Researcher: How does a small helical binder grip a site that mixes greasy strands with an acidic, proline-rich loop? The target is an integral membrane protein from Rhodobacterales, possibly just one domain of it.

Target sequence: MRLALTLCLMLTTPAVAQETFSGAEFDARVSGKTLYFERAGRAFGAEQYFPDKRVIWAFEDGQCQRGIWFENANSDICFIYDESPEPICWDFFKQPGGGVSARAKGADPLNDLFAVHEDEAPLACEAPDLGV

Starting binder, 86 residues: SASEIVALAAAIVLNYANNKNPKPSKKDDELRRAYKKLSPKKKEEVKKLAVKMFEAYDKAGDDEEGQKKLKKELEKLYAEIEKVAQ

Here is the predicted structure of the unmutated complex.
């Protein structure tokens, strides 16, 4: 006369880590292209990528800034823009069908950027800043 | 000047390498002010040089002695920014 205690183990599935771009993979994927990003299904901005790792970022309002990217020791893709000297580092994820998404380090996944369109057209913000 | 560009690039690299947790500091404010004053052409030169310095820093890899020497050289260059930012 003994009570069998059935321990209900919750089935845990292993989390599959989403694959990220290395610097070399990122360069090969984006060089010479302009990628158009959405956040939460809304247009967020666009970034033109050059073969020498230069970038031009266009905000949704059409204002632009120049930047450059590099890969850090953790294989993060980091950007330095004209707005500020601090690097901003991202995980760039490989999505199905050659898709691209990005998450700022430490950011909520709900704020991920998704490349929803790409072309080879230059952004319309080529004029230099002449403010001295 | 060329020395100002080199010092600012070194400061960008050192600030990143020493403090990946974003805590505000007086040196960060000086770096931002000095960078903000640059023409777009000089900002481009600073950014390009900072990237080359990052690549050299990472290439030192697990060589602790090489990284230590590189970090000391960058600290020397950063001190030049404090002199010219006055």
């Amino acid at each position: 006369m003994r009570l069998a205690l059935t321990l209900c183990l919750m089935l845990t599935t292993p989390a599959v880590a989403q694959e990220t771009f290395s610097g070399a993979e990122f360069d090969a994927r984006v060089s010479g292209k302009t990628l158009y990003f959405e956040r939460a299904g809304r247009a967020f901005g666009a970034e033109q990528y050059f073969p020498d790792k230069r970038v031009i970022w266009a905000f949704e309002d059409g204002q632009c800034q120049r930047g450059i990217w590099f890969e850090n020791a953790n294989s993060d893709i980091c950007f330095i823009y004209d707005e500020s000297p601090e690097p901003i580092c991202w995980d760039f994820f490989k999505q199905p069908g050659g898709g691209v998404s990005a998450r700022a380090k430490g950011a909520d996944p709900l704020n991920d950027l998704f490349a929803v369109h790409e072309d080879e057209a230059p952004l319309a913000c080529e004029a230099p800043d002449l403010g001295v | 000047s060329a020395s100002e560009i080199v010092a600012l690039a070194a400061a960008i690299v050192l600030n990143y390498a020493n403090n990946k947790n974003p805590k505000p500091s007086k040196k960060d404010d000086e770096l931002r002010r000095a960078y903000k004053k640059l023409s777009p052409k000089k900002k481009e030169e600073v950014k390009k040089l900072a990237v080359k310095m990052f690549e050299a820093y990472d290439k030192a890899g697990d060589d602790e002695e090489g990284q230590k020497k590189l970090k000391k050289e960058l600290e020397k260059l950063y001190a030049e920014i404090e002199k010219v930012a006055q």

Modeller: It has to cover nonpolar surface while giving nearby charges suitable partners. Every structure and outcome here is computed, and none is measured in a laboratory. Initially, the binder's first two helices meet the target loop around Pro85, while its third lies across target Ile68 and Phe70.

Researcher: Would the K43Q, E44Q variant be predicted to bind more weakly or more strongly than this starting baseline?

Modeller: More weakly, most likely. Binder Lys43, in the third helix, hydrogen-bonds to the backbone of target Asp82, which Gln43 only grazes. Position 44 loses its faint touch on target Arg54. Either replacement could contribute.

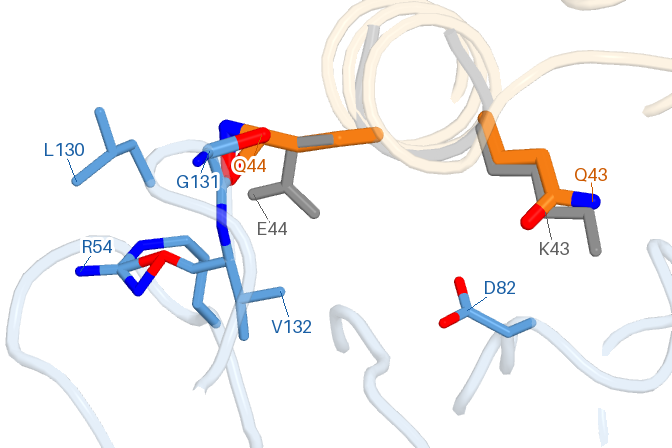
K43Q and E44Q near target Arg54 and Asp82, with old side chains gray, new ones orange and target residues blue. These views use one predicted model apiece and draw its polar contacts as dashes; a bond that most other predictions lack is treated as absent in the text.

Researcher: Is the S39K, V51E variant predicted to bind more strongly?

Modeller: No, it appears far weaker, with no reliable placement. Binder Ser39, in a loop, has no lasting contact, but third-helix Val51 rests on target Ile68 and Phe70. Burying a charge there is plausibly costly, though Lys39 may contribute.

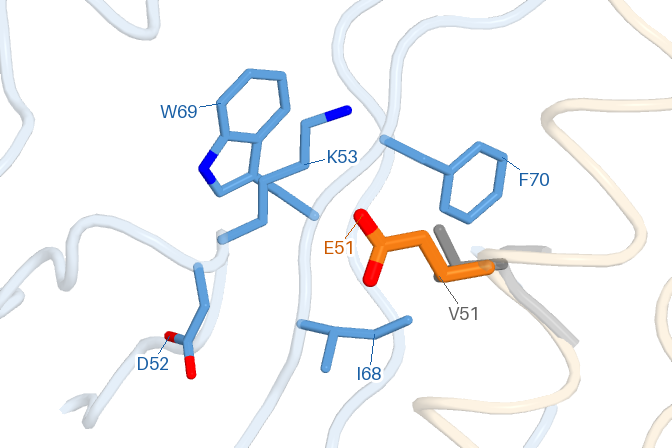
V51E beside target Ile68 and Phe70.

Researcher: Do Y35W and Y57F together reduce predicted affinity?

Modeller: No, it seems to increase, and both enter the baseline. In the second helix, Trp35 covers target Asp82, Ser84 and Pro85 as tyrosine does, but its backbone hydrogen bond goes to Asp82 instead of Tyr81. Binder Glu44 also settles against target Arg54. The broader ring may suit the loop, yet Phe57 could matter despite having no steady contact.

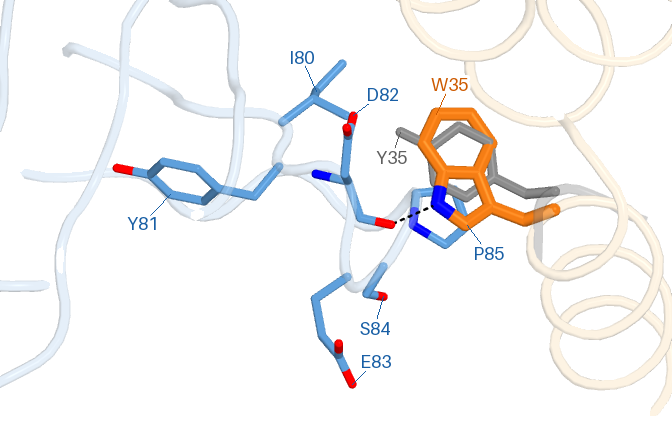
Y35W beside target Tyr81, Asp82, Ser84 and Pro85.

Researcher: Would Y16L be expected to weaken or strengthen binding?

Modeller: Most likely weaken it greatly. Binder Tyr16, in the first helix, lies against target Glu86 and Pro87. Leucine touches Phe70 and Pro87 instead, and binder Phe54 loses Pro87. A flat aromatic ring probably fits this proline better than a branched chain.

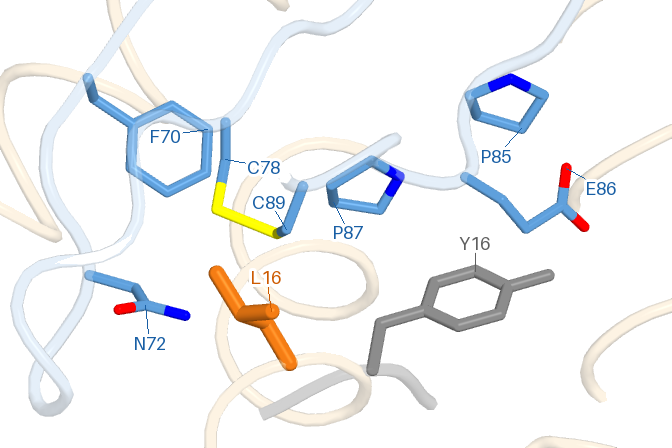
Y16L among target Phe70, Glu86 and Pro87.

Researcher: Is the W35R, K47E variant predicted to bind more strongly?

Modeller: No, it looks much weaker and finds no dependable pose. Binder Lys47, in the third helix, lies across target Ile68 and Ile80 and forms a salt bridge with Asp82. Glutamate would likely repel that acid, while Arg35 gives up the ring covering the loop.

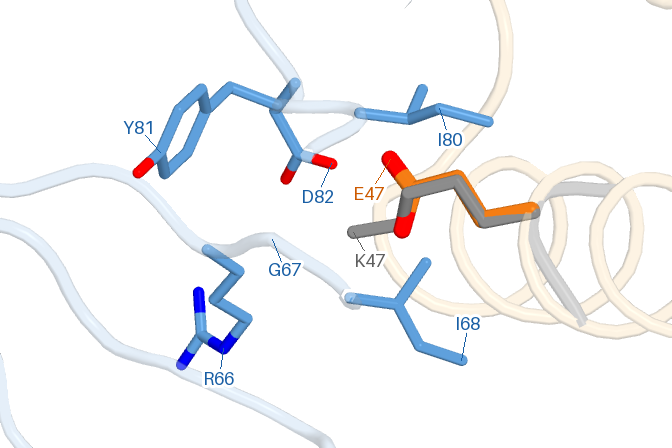
K47E, laid onto the earlier design's pose, near target Ile68, Ile80 and Asp82.

Researcher: Do K43N and V51F lower the computed affinity?

Modeller: Yes, it seems to fall sharply, leaving the binder's position uncertain. Asparagine may be too short for lysine's bond to target Asp82, and phenylalanine may crowd target Ile68 and Phe70. Their effects cannot be separated here.

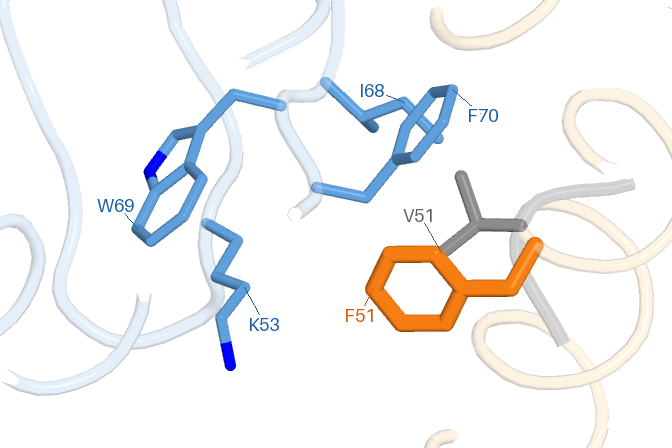
V51F against target Ile68 and Phe70.

Researcher: Would K43Q alone give weaker or stronger predicted binding?

Modeller: Far weaker, most likely, with no convincing pose. This isolates binder Lys43, whose reach and positive charge probably suit target Asp82. The contacts do not explain why the loss is milder alongside E44Q in the starting design.

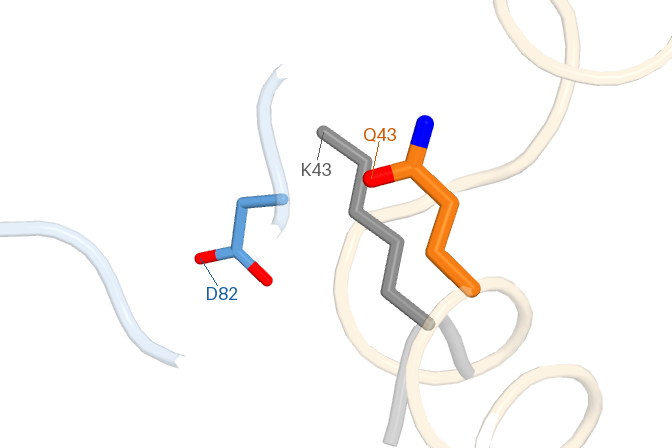
K43Q next to target Asp82.

Researcher: Is the L31F, V51I variant modelled as a stronger binder?

Modeller: No, it appears much weaker, and its docking is unresolved. Binder Leu31, in the second helix, touches target Pro85, while Val51 meets Ile68 and Phe70. Both replacements stay nonpolar but add bulk, so one or both spots may be snug.

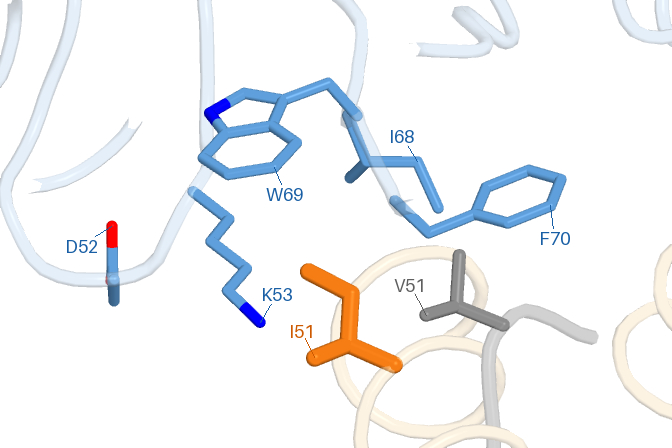
V51I near target Ile68 and Phe70.

Researcher: Does V51S reduce predicted affinity?

Modeller: Yes, it seems to drop steeply, and no trustworthy pose remains. Serine is small and polar, so it probably cannot replace valine's hydrophobic cover over target Ile68 and Phe70.

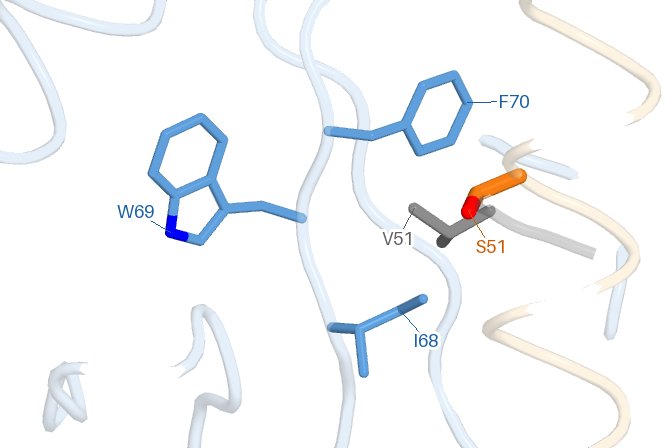
V51S beside target Ile68, Trp69 and Phe70.

Researcher: Would the F54M variant be expected to bind more weakly or more strongly?

Modeller: Probably more weakly. Binder Phe54, in the third helix, spans target Phe70 and Pro87, whereas methionine keeps only Phe70. Contacts form elsewhere, but binder Glu55 loses its salt bridge to target Lys53. A rigid ring may bridge strand and loop better than a flexible chain.

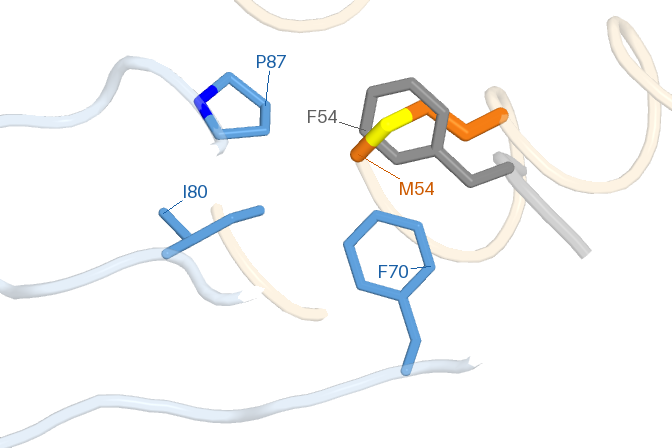
F54M near target Phe70 and Pro87.

Researcher: Is stronger binding predicted for Y16N with K43H?

Modeller: No, it appears far weaker, without a settled pose. Asn16 removes the ring against target Glu86 and Pro87. His43, shorter than lysine and mostly neutral, may serve target Asp82 poorly. Either could suffice.

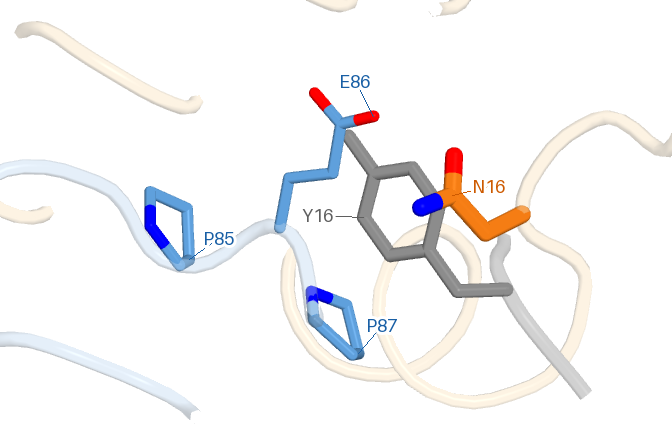
Y16N, laid onto the earlier design's pose, by target Glu86 and Pro87.

Researcher: Do W35L and F54Y reduce the modelled affinity?

Modeller: Yes, it seems to decrease greatly, and the binder has no clear placement. Leu35 cannot offer tryptophan's hydrogen bond to target Asp82, and Tyr54 would bring a hydroxyl into the nonpolar contact with Phe70 and Pro87. Neither is isolated.

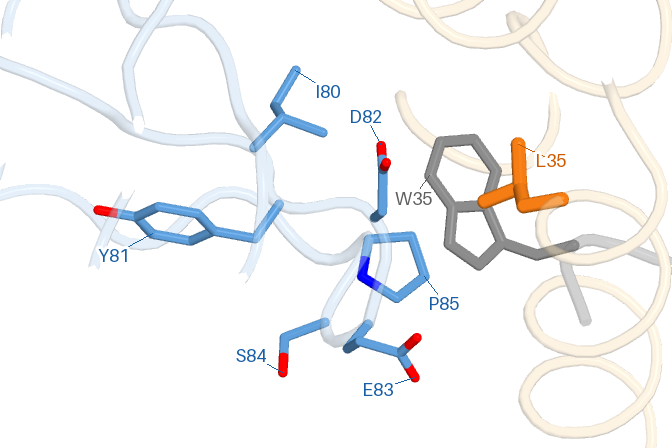
W35L beside target Asp82, Ser84 and Pro85.

Researcher: Would A50S with E55A weaken or strengthen predicted binding?

Modeller: Weaken it, most likely. In the third helix, position 50 only brushes target Ile80 with either side chain, while Ala55 gives up the salt bridge to target Lys53. That lost pairing is the more visible explanation, though serine could also cost something.

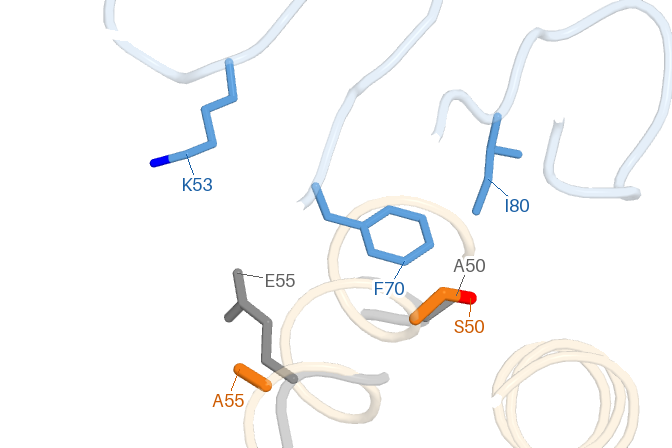
A50S and E55A near target Lys53, Phe70 and Ile80.

Researcher: Is the E44R variant predicted to bind more strongly?

Modeller: No, it appears much weaker and lacks a credible pose. Binder Glu44 lies against target Arg54, so arginine would put like charges together. Repulsion is a reasonable inference.

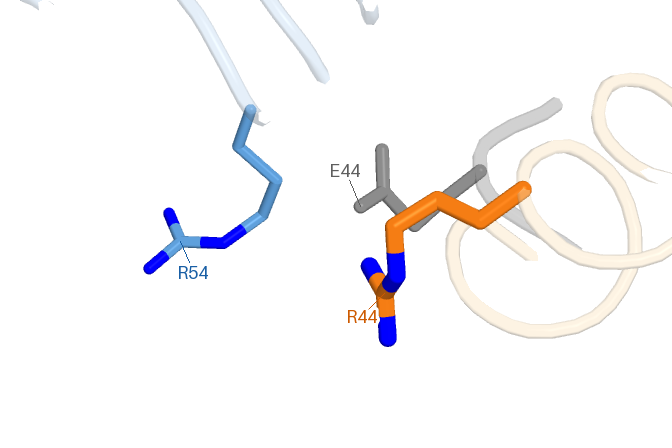
E44R next to target Arg54.

Researcher: Does D28Q lower the computed affinity?

Modeller: No, it seems to rise, and Gln28 joins the baseline. Binder Asp28, in the second helix, has no steady target contact, whereas glutamine lies against target Glu86 and hydrogen-bonds to it. Extra reach and the removal of a negative charge probably both help. Binder Ile12 also gains target Pro87, while Glu44 eases away from Arg54.

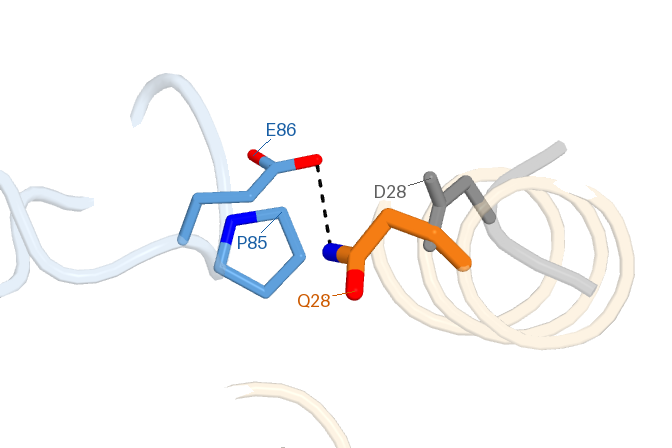
D28Q beside target Pro85 and Glu86.

Researcher: Would the I12K, E44K variant be expected to bind more weakly or more strongly?

Modeller: Far more weakly, most likely, with its pose undetermined. First-helix Ile12 covers target Pro85 and Pro87, an unwelcoming place for a charge. Glu44 now only skims target Arg54, but lysine could still repel it.

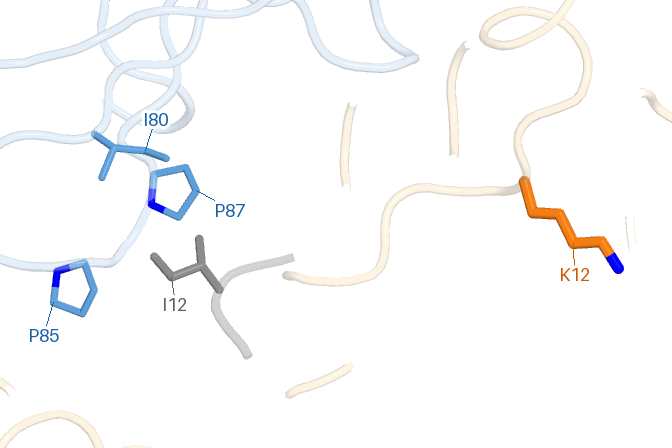
I12K, laid onto the earlier design's pose, near target Pro85 and Pro87.

Researcher: With Gln28 in place, is the W35R, K47E pair predicted to strengthen binding?

Modeller: No, it again appears far weaker, with no reliable pose. Gln28 apparently cannot compensate for changing Trp35 and Lys47, which both engage target Asp82.

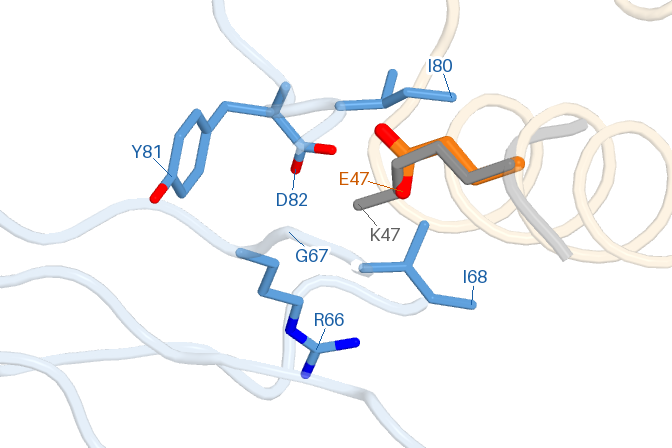
K47E, laid onto the earlier design's pose, beside target Ile80 and Asp82.

Researcher: Does V51Y reduce predicted affinity?

Modeller: Yes, it seems to decrease sharply. Tyrosine keeps target Phe70 and reaches Lys53, but leaves Ile68. Taken with the serine variant, this suggests a spot needing a side chain both compact and nonpolar.

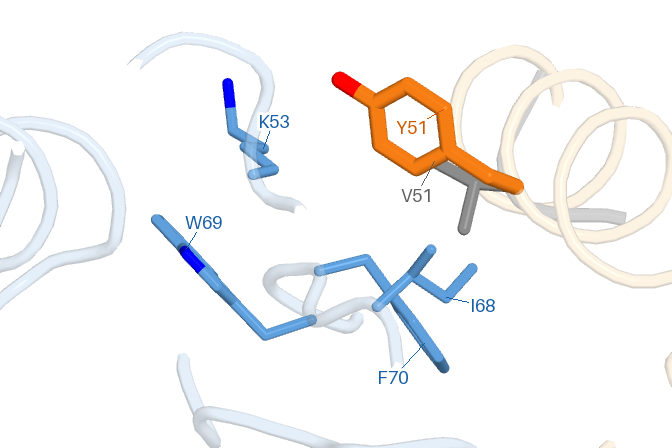
V51Y among target Lys53, Ile68 and Phe70.

Researcher: Would P24A with P40S give weaker or stronger predicted binding?

Modeller: Stronger, most likely, and both are kept. Binder Pro40, early in the third helix, only grazes target Asp82, whereas serine hydrogen-bonds to target Arg66. Position 24, in the second helix, has no steady contact either way. The new bond is a plausible cause, but removing either proline could also alter the backbone.

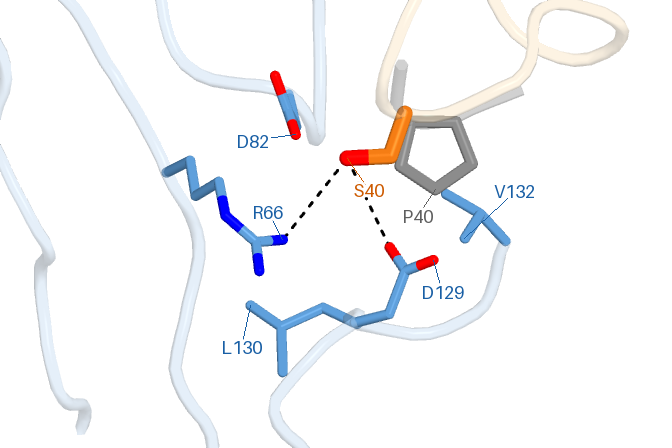
P40S near target Arg66 and Asp82.

Researcher: Which design is best overall?

Modeller: That last variant, carrying P24A, D28Q, Y35W, P40S and Y57F. It is predicted to bind far better than the start, with a confidently modelled interface.

Final sequence: SASEIVALAAAIVLNYANNKNPKASKKQDELRRAWKKLSSKKKEEVKKLAVKMFEAFDKAGDDEEGQKKLKKELEKLYAEIEKVAQ

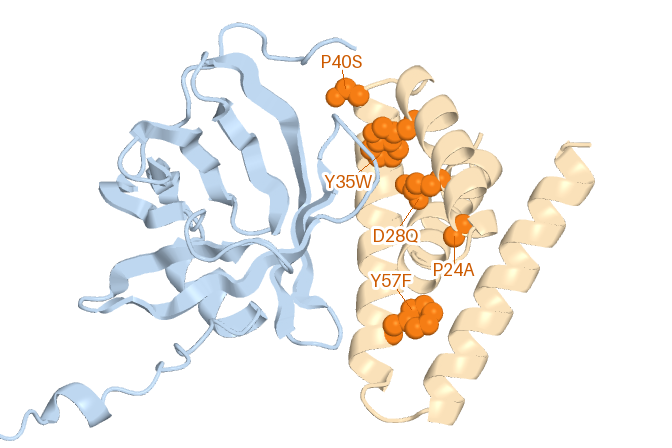
The final complex, with the target pale blue, the binder pale orange and side chains that differ from the start as orange spheres.

Researcher: What does this target want from a binder?

Modeller: The predictions favor a closely fitted nonpolar core: compact binder Val51 on target Ile68 and Phe70, aromatic Tyr16 and Phe54 against target Pro87, and Ile12, Leu31 and Trp35 around target Pro85.

Around that core, they favor matched polar partners. Binder Lys43 and Lys47 serve target Asp82, Gln28 and Arg32 meet target Glu86, Glu55 pairs with target Lys53, and Ser40 bonds to target Arg66. Support is clearest at binder positions 16, 28, 43, 44, 51 and 54, where replacements appear alone.

They disfavor trading away the rings at 16 and 54, making 51 polar or bulky, neutralizing Lys43, and placing a positive charge at 44, opposite target Arg54.